The target is the bacterial ATP-dependent Clp protease adapter protein ClpS.

Target sequence: MVRPIQTSSLSPLAVATPRQSPTPVQDRQTIRQPYPHYKVIVLNDDFNTFEHVAKCLMKYIPNMTSDRAWELTYQVDREGQAIVWVGPQEQAELYHLQLGQAGLTMAPLELA

Starting binder sequence: QEEAAERAARRRRKLRQMRSELRRQVAIHEAALAALPPEAAAGNEYYGPSGDFNPESMNAGELRHMLYRFNRYITRIDEELARLQ

Predicted starting complex, target first:
């Protein structure tokens, strides 16, 4: 049985059934390892305006809404710090660097 | 003592600056809400544009939600200022 050569979700070899989608590479070890997650933490300071902090969060943190950014900014003032993102190390390091370069006061990264 | 009085004075100055910033945000968001066409202004659904820095891109529900939040923050600031007086 011959499958079309068009790009499809199935394997180049095909067919069949059995042997499906050789995404074969789907049978390869797709190890889902738990990646350590890190907290990106912004600290209170007396240099940055409220608006600058909120804008930085909206600019650099993915899926940051205006509502959440302003609430986190307020939390930083009231509680001294706020966790603004949690996730894998490479992304946490990137956001930590970007926010620090924008002038925010950052805690060292912490394991979540 | 003198360090505590200086800390309190710095805190009052920061709170007044924060309140001024929030009042500016209230004015900006009120202007954006007033600029909406009537049919758009009638909505109350909150479907915020993520990460947008510009209230001109917000719908009426988002603008009203942000106005509610800013006014609450201002109220809390006024309460803290009253305690520091």
């Amino acid at each position: 049985m011959v499958r079309p050569i068009q790009t499809s979700s199935l394997s180049p070899l095909a067919v069949a059934t059995p042997r499906q989608s050789p995404t074969p590479v789907q049978d390869r070890q797709t190890i889902r390892q738990p990646y350590p997650h890190y907290k990106v933490i912004v600290l209170n300071d007396d240099f940055n305006t409220f608006e600058h902090v909120a804008k930085c969060l909206m600019k650099y943190i993915p899926n940051m809404t205006s509502d959440r950014a302003w609430e986190l900014t307020y939390q930083v003032d009231r509680e001294g710090q706020a966790i603004v993102w949690v996730g894998p190390q490479e992304q946490a390091e990137l956001y930590h660097l970007q926010l620090g370069q924008a002038g925010l006061t950052m805690a060292p990264l912490e394991l979540a | 003592q003198e360090e505590a009085a200086e800390r309190a004075a710095r805190r009052r100055r920061k709170l007044r600056q924060m309140r001024s910033e929030l009042r500016r945000q209230v004015a900006i968001h009120e202007a954006a809400l007033a600029a909406l066409p009537p049919e758009a202004a009638a909505g109350n659904e909150y479907y915020g544009p993520s990460g947008d820095f510009n209230p001109e891109s917000m719908n009426a529900g988002e603008l009203r939600h942000m106005l509610y939040r800013f006014n609450r923050y201002i109220t809390r600031i006024d309460e803290e200022l009253a305690r520091l007086q």

Every structure described here, and every verdict on whether a mutation strengthens, weakens or preserves binding, is computed rather than measured.

In round 1, the D52→N + R76→E mutant is predicted to bind the target far less avidly than the starting design, which serves as the first baseline. The binder's D52 lies in a loop and only grazes target M58 and S66. Its R76, on helix 3, rests against target Y74, close to the like charge of target R78. The double mutant has no reliably modelled position on ClpS, and this round alone cannot divide the blame between its mutations.

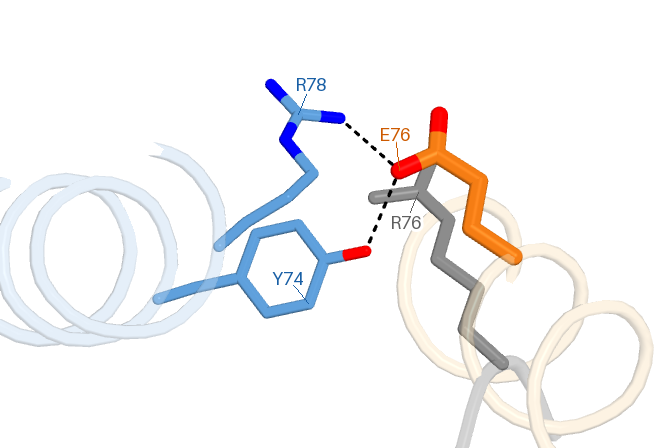
The R76→E site, with the old side chain in gray, the new one in orange, and target residues Y74 and R78 in blue. Each close-up shows one of several predicted models, with close polar atoms joined by dashes; the text counts only contacts that most of the models share.

Round 2 tests R76→E alone, and predicted affinity shows a steep decline from the baseline. Again no convincing bound arrangement emerges, so this mutation is enough to do the damage without D52→N. A glutamate might seem a better neighbor than an arginine for target R78, and the local contacts do not explain so large a loss. The starting design remains the baseline.

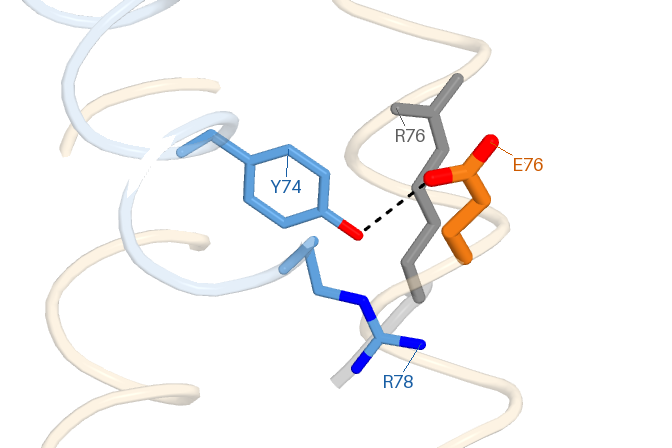
R76→E on the binder, shown with target Y74 and R78.

Swap in R69→L for round 3, and the design ends up a much stronger binder in the prediction. The arginine, on helix 3, forms salt bridges with target D67 and E71. Leucine gives up both and simply packs against D67, while binder L22 loses its contact with target F50. Exposed salt bridges often repay little of the cost of desolvating their charges and ordering a long side chain, so a compact, helix-favoring leucine may cover this surface more economically. R69→L joins the baseline.

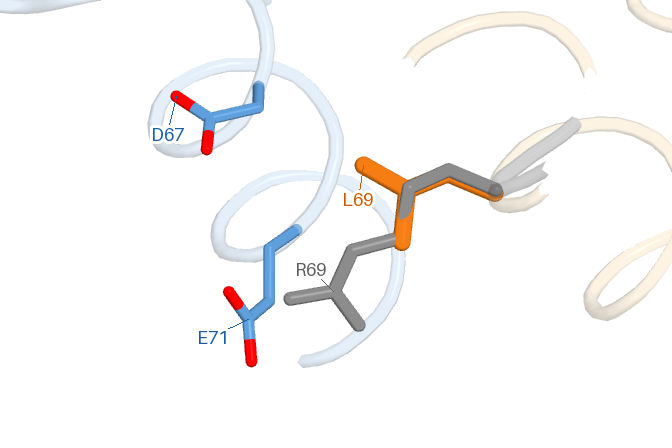
R69→L on the binder, shown with target D67 and E71.

Round 4 applies R76→E to the new baseline, and its computed effect on binding is neutral. Glutamate keeps the arginine's packing against target Y74 and adds a hydrogen bond to it, while binder Y73 loses contact with target W70. Gain and loss may roughly cancel. The same mutation can evidently fare very differently depending on whether binder position 69 holds arginine or leucine. The baseline keeps R76.

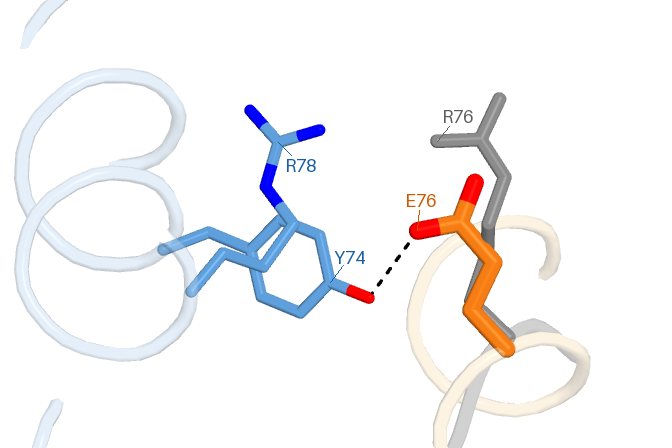
Target Y74 and R78 beside the binder's R76→E mutation.

In round 5, the S50→A variant's predicted affinity for the target is maintained. This binder loop residue only skims target T65 and S66, whether as serine or as alanine, which suggests that its hydroxyl contributes little. The mutation is not carried forward.

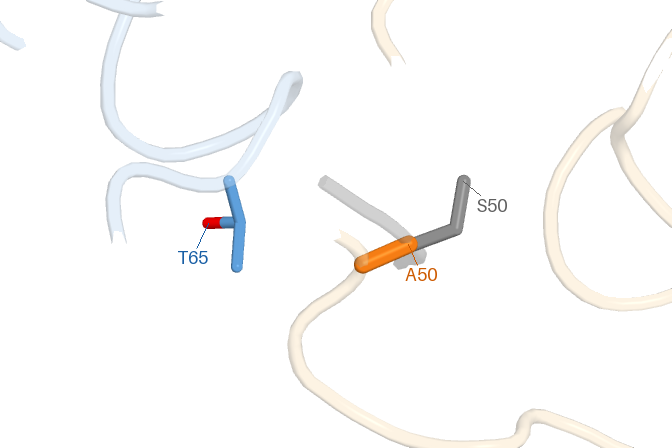
S50→A on the binder, shown with target T65.

The L69→R + F70→W mutant of round 6 is expected to bind far less avidly than the baseline. Before the change, these helix 3 neighbors lie against target D67 and W70, respectively; afterward, the binder cannot be placed with confidence. Restoring arginine undoes the favorable mutation of round 3 and could account for the decline. The larger ring at binder position 70 is not tested alone, so its share is unknown. Both mutations are set aside.

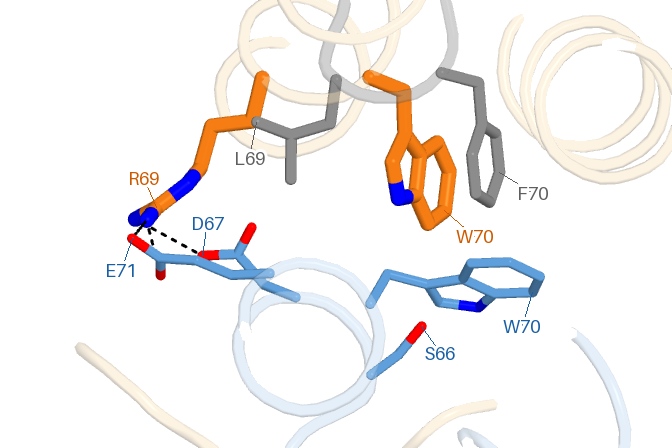
L69→R + F70→W on the binder, shown with target S66, D67, W70 and E71.

For P49→A in round 7, computed affinity shows no real departure from the baseline. The binder's loop proline packs against target D67, whereas alanine makes only glancing contact with target M64 and T65. Neither that packing nor the rigidity of the proline ring appears essential. The baseline retains P49.

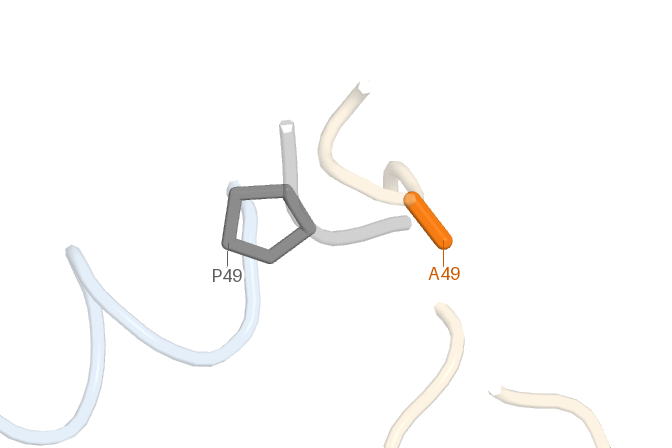
The P49→A site, with the old binder laid onto the new pose and no target residue near enough to draw.

With E21→I swapped in for round 8, the design is modelled as a much weaker binder. E21, on binder helix 1, packs against target T49 and F50 and hydrogen-bonds to the backbone of F50 and E51, where a target loop turns into a helix. Isoleucine cannot make those bonds. It touches target F50 and W70, and the binder shifts on the target. A branched, nonpolar side chain probably fits poorly against this polar stretch of backbone, and E21 stays.

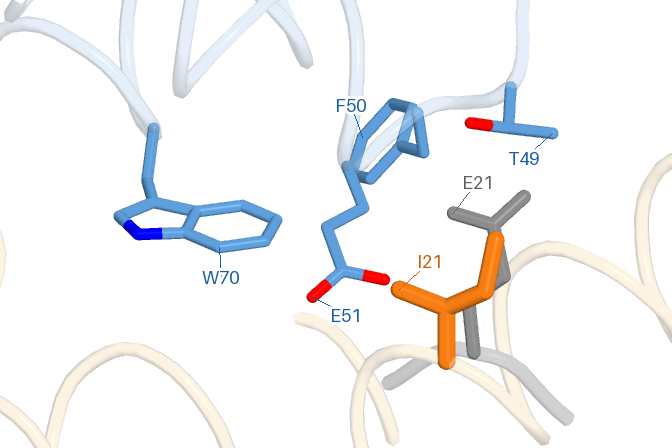
E21→I on the binder, shown with target T49, F50, E51 and W70.

In round 9, the predicted effect of F53→G on binding is positive. The phenylalanine reaches from the binder's loop to target E51, A54, K55, M58 and W70, while glycine merely brushes M58 and S66. The lost contacts do not explain the gain. Perhaps the ring crowds a partly charged surface, or glycine lets the loop relax so that the helices seat better. F53→G is carried forward alongside R69→L.

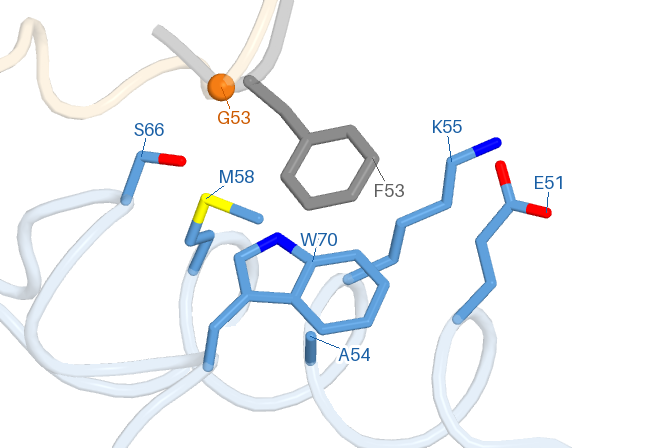
F53→G on the binder, shown with target E51, A54, K55, M58, S66 and W70.

The H65→E variant's computed affinity decreases in round 10. The histidine, on binder helix 3, both packs against target D67 and hydrogen-bonds to it, but glutamate finds no lasting partner on the target. The likely cause is that a side chain able to donate a hydrogen bond to aspartate has been replaced by one that repels it. H65 is kept.

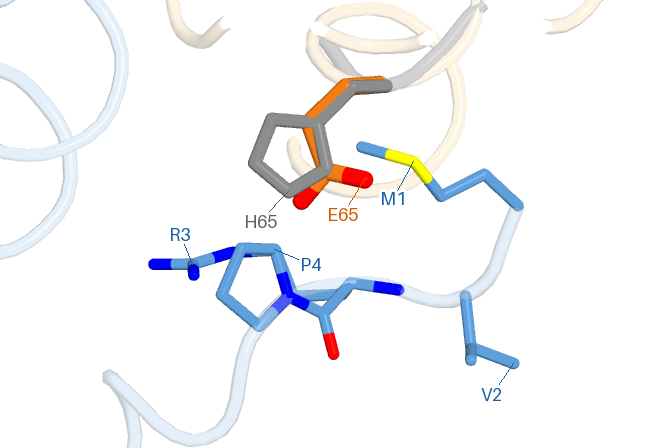
H65→E, with the old binder laid onto the new pose and target M1, V2, R3 and P4 drawn.

In round 11, the E21→K + M66→R mutant is predicted to bind far less avidly than the baseline. Binder E21 normally meets the target backbone at F50 and E51, and M66, on helix 3, lies across target S66, D67 and W70. The mutant yields no trustworthy complex. Lysine cannot accept hydrogen bonds as glutamate does, and arginine brings a charge into a packed site, so either could be responsible. Neither is adopted.

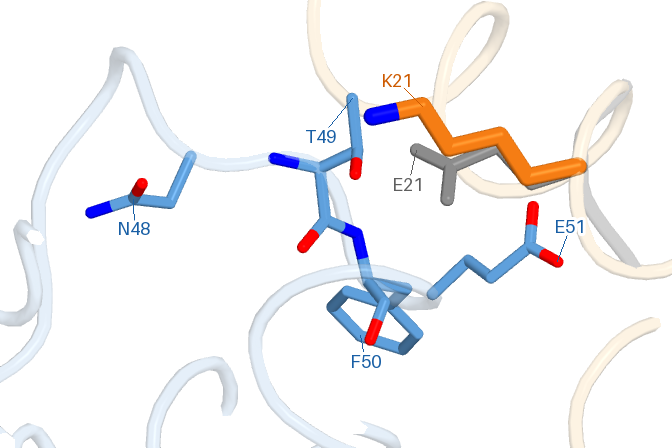
E21→K, with the variant laid onto the earlier design's pose beside target N48, T49, F50 and E51.

Round 12 brings S50→E, with no appreciable departure from the baseline in predicted affinity. In the current baseline, the backbone of binder S50 hydrogen-bonds to that of target S66. With glutamate, the position has no persistent contact with the target. As with alanine earlier, little seems to depend on this loop residue, and the baseline is unchanged.

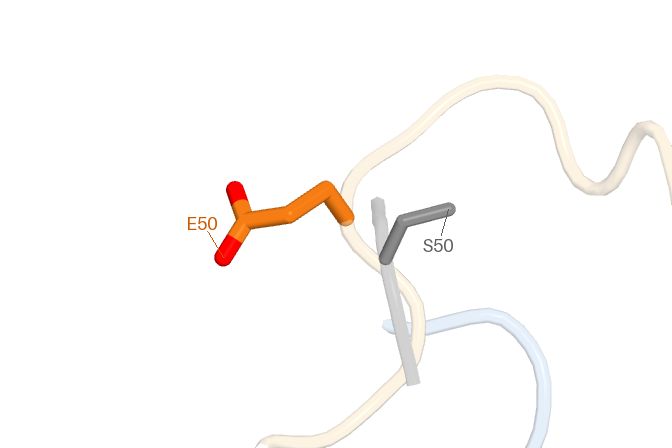
The binder's S50→E site, with no target residue close enough to be shown.

Swap in E21→S + R24→K for round 13, and the design is expected to bind much like the baseline. On helix 1, serine still touches target F50 but gives up the T49 contact and the backbone hydrogen bonds. Lysine preserves the arginine's salt bridge to target E51 and also packs against it, and binder L22 regains contact with target F50. The hydrogen bonds of E21 thus appear dispensable in this pairing, perhaps because serine is small and polar, or because the added packing compensates. The pair is not carried forward.

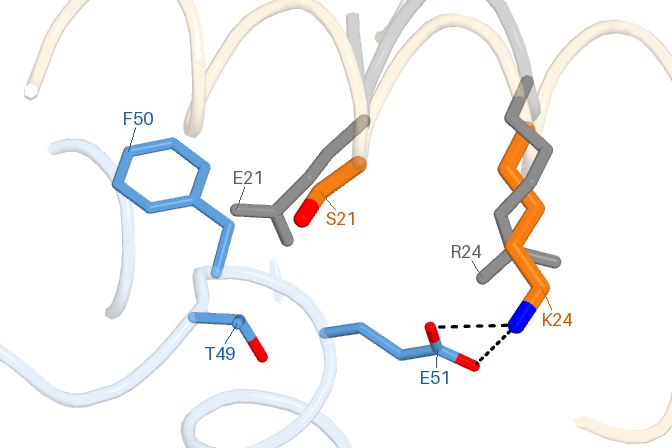
E21→S + R24→K on the binder, shown with target T49, F50 and E51.

In round 14, the modelled effect of Y73→M + R76→E on binding is positive. On helix 3, methionine retains the tyrosine's packing against target W70 and Y74 and extends it to E71. Glutamate keeps contact with target Y74, adds a hydrogen bond to it and removes a positive charge from beside target R78. Binder L69 now reaches target E71 as well.

A flexible methionine may fit between the target's aromatic rings better than a rigid tyrosine. However, Y73→M is not tested alone, and R76→E has already proved sensitive to its surroundings, so the credit belongs to the pair. Both enter the baseline.

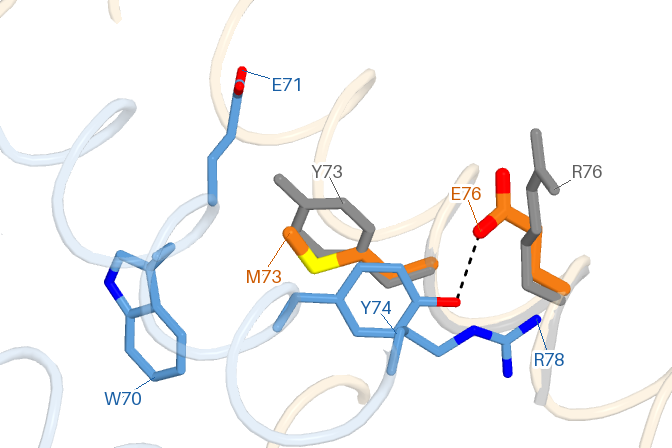
Y73→M + R76→E on the binder, shown with target W70, E71, Y74 and R78.

The E21→W variant's predicted affinity decreases sharply in round 15. Whereas glutamate fits against target T49 and F50 and bonds to the neighboring backbone, tryptophan leaves the binder without a credible docking position. Taken with the isoleucine result, this suggests that the site accommodates hydrophobic bulk poorly, despite the aromatic F50 nearby. The baseline keeps E21.

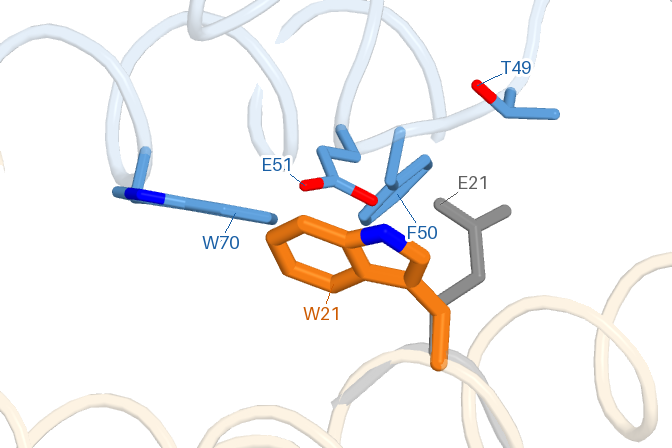
E21→W, with the variant laid onto the earlier design's pose beside target T49, F50, E51 and W70.

In round 16, the M73→R mutant is expected to bind far less avidly than the baseline. Arginine holds on to target Y74 but loses the methionine's contacts with W70 and E71, and it places a positive charge near target R78. Binder E76 also loses both its hydrogen bond and its packing with Y74. Repulsion and poorer packing plausibly outweigh a new hydrogen bond between binder Q25 and target E51. M73 stays.

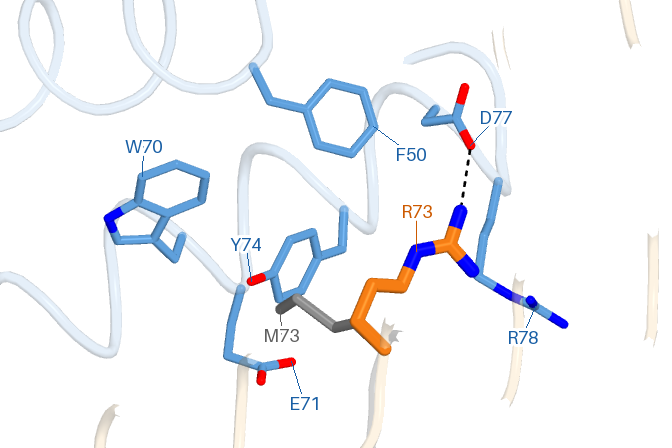
M73→R on the binder, shown with target F50, W70, E71, Y74, D77 and R78.

For P49→A + M73→R in round 17, computed affinity shows a large decline from the baseline. Binder position 49 goes from faint contact with target T65, S66 and D67 to none that persists. Arginine at 73 again packs only against target Y74, near the like charge of R78. Binder Q25 gains its hydrogen bond to target E51, while target R78 loses its salt bridge with binder E80, along with its proximity to binder R11 and R83. Since M73→R alone produces a large loss, it probably explains this one. Neither mutation is kept.

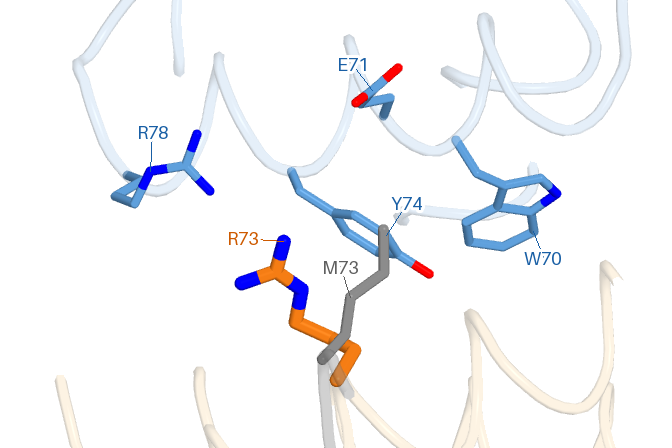
Target W70, E71, Y74 and R78 around the binder's M73→R mutation.

The best design of the series is that of round 14. It carries F53→G + R69→L + Y73→M + R76→E, has a confidently modelled interface, and is predicted to bind far better than the start.

Final binder sequence: QEEAAERAARRRRKLRQMRSELRRQVAIHEAALAALPPEAAAGNEYYGPSGDGNPESMNAGELRHMLYLFNRMITEIDEELARLQ

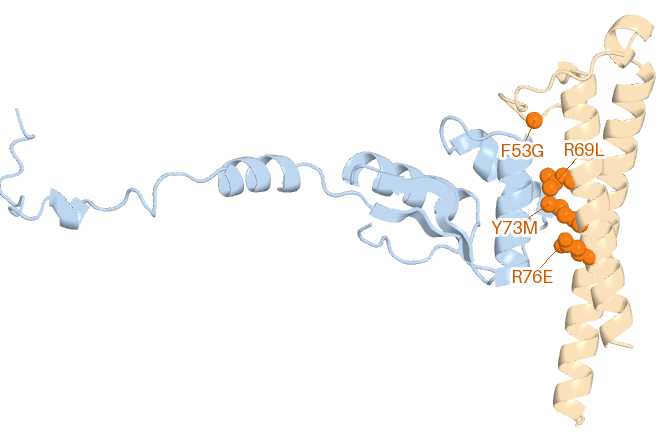
The whole final complex, with the target in pale blue, the binder in pale orange and the side chains that differ from the start as orange spheres.

The predictions favor a binder that covers the target's F50, W70 and Y74 with two helices and places polar partners around them. On helix 1, binder M18 packs against target F50, and L22 and Q25 against target W70. Binder R11 and K14 pair with target D77, K14 also with D46, and R24 with E51. Of these binder positions only 24 is varied, so the importance of the rest is inferred from the structure. Binder position 21 favors glutamate, tolerates serine when accompanied by K24, and fares badly with isoleucine or tryptophan.

On helix 3, the predictions favor an uncharged packing face of M66, L69, F70 and M73 over target D67, W70, E71 and Y74, with binder H65 as a hydrogen-bond partner for D67. They disfavor glutamate at 65 and arginine at 69 or 73, even though the nearby target acids seem to invite a positive charge. Glutamate at binder position 76 can hydrogen-bond to target Y74, but it is tolerated here only in designs that already have L69. The binder's loop asks for less: positions 49 and 50 accept the substitutions tried, and at position 53 glycine is predicted to bind better than a phenylalanine that touches much more of the target.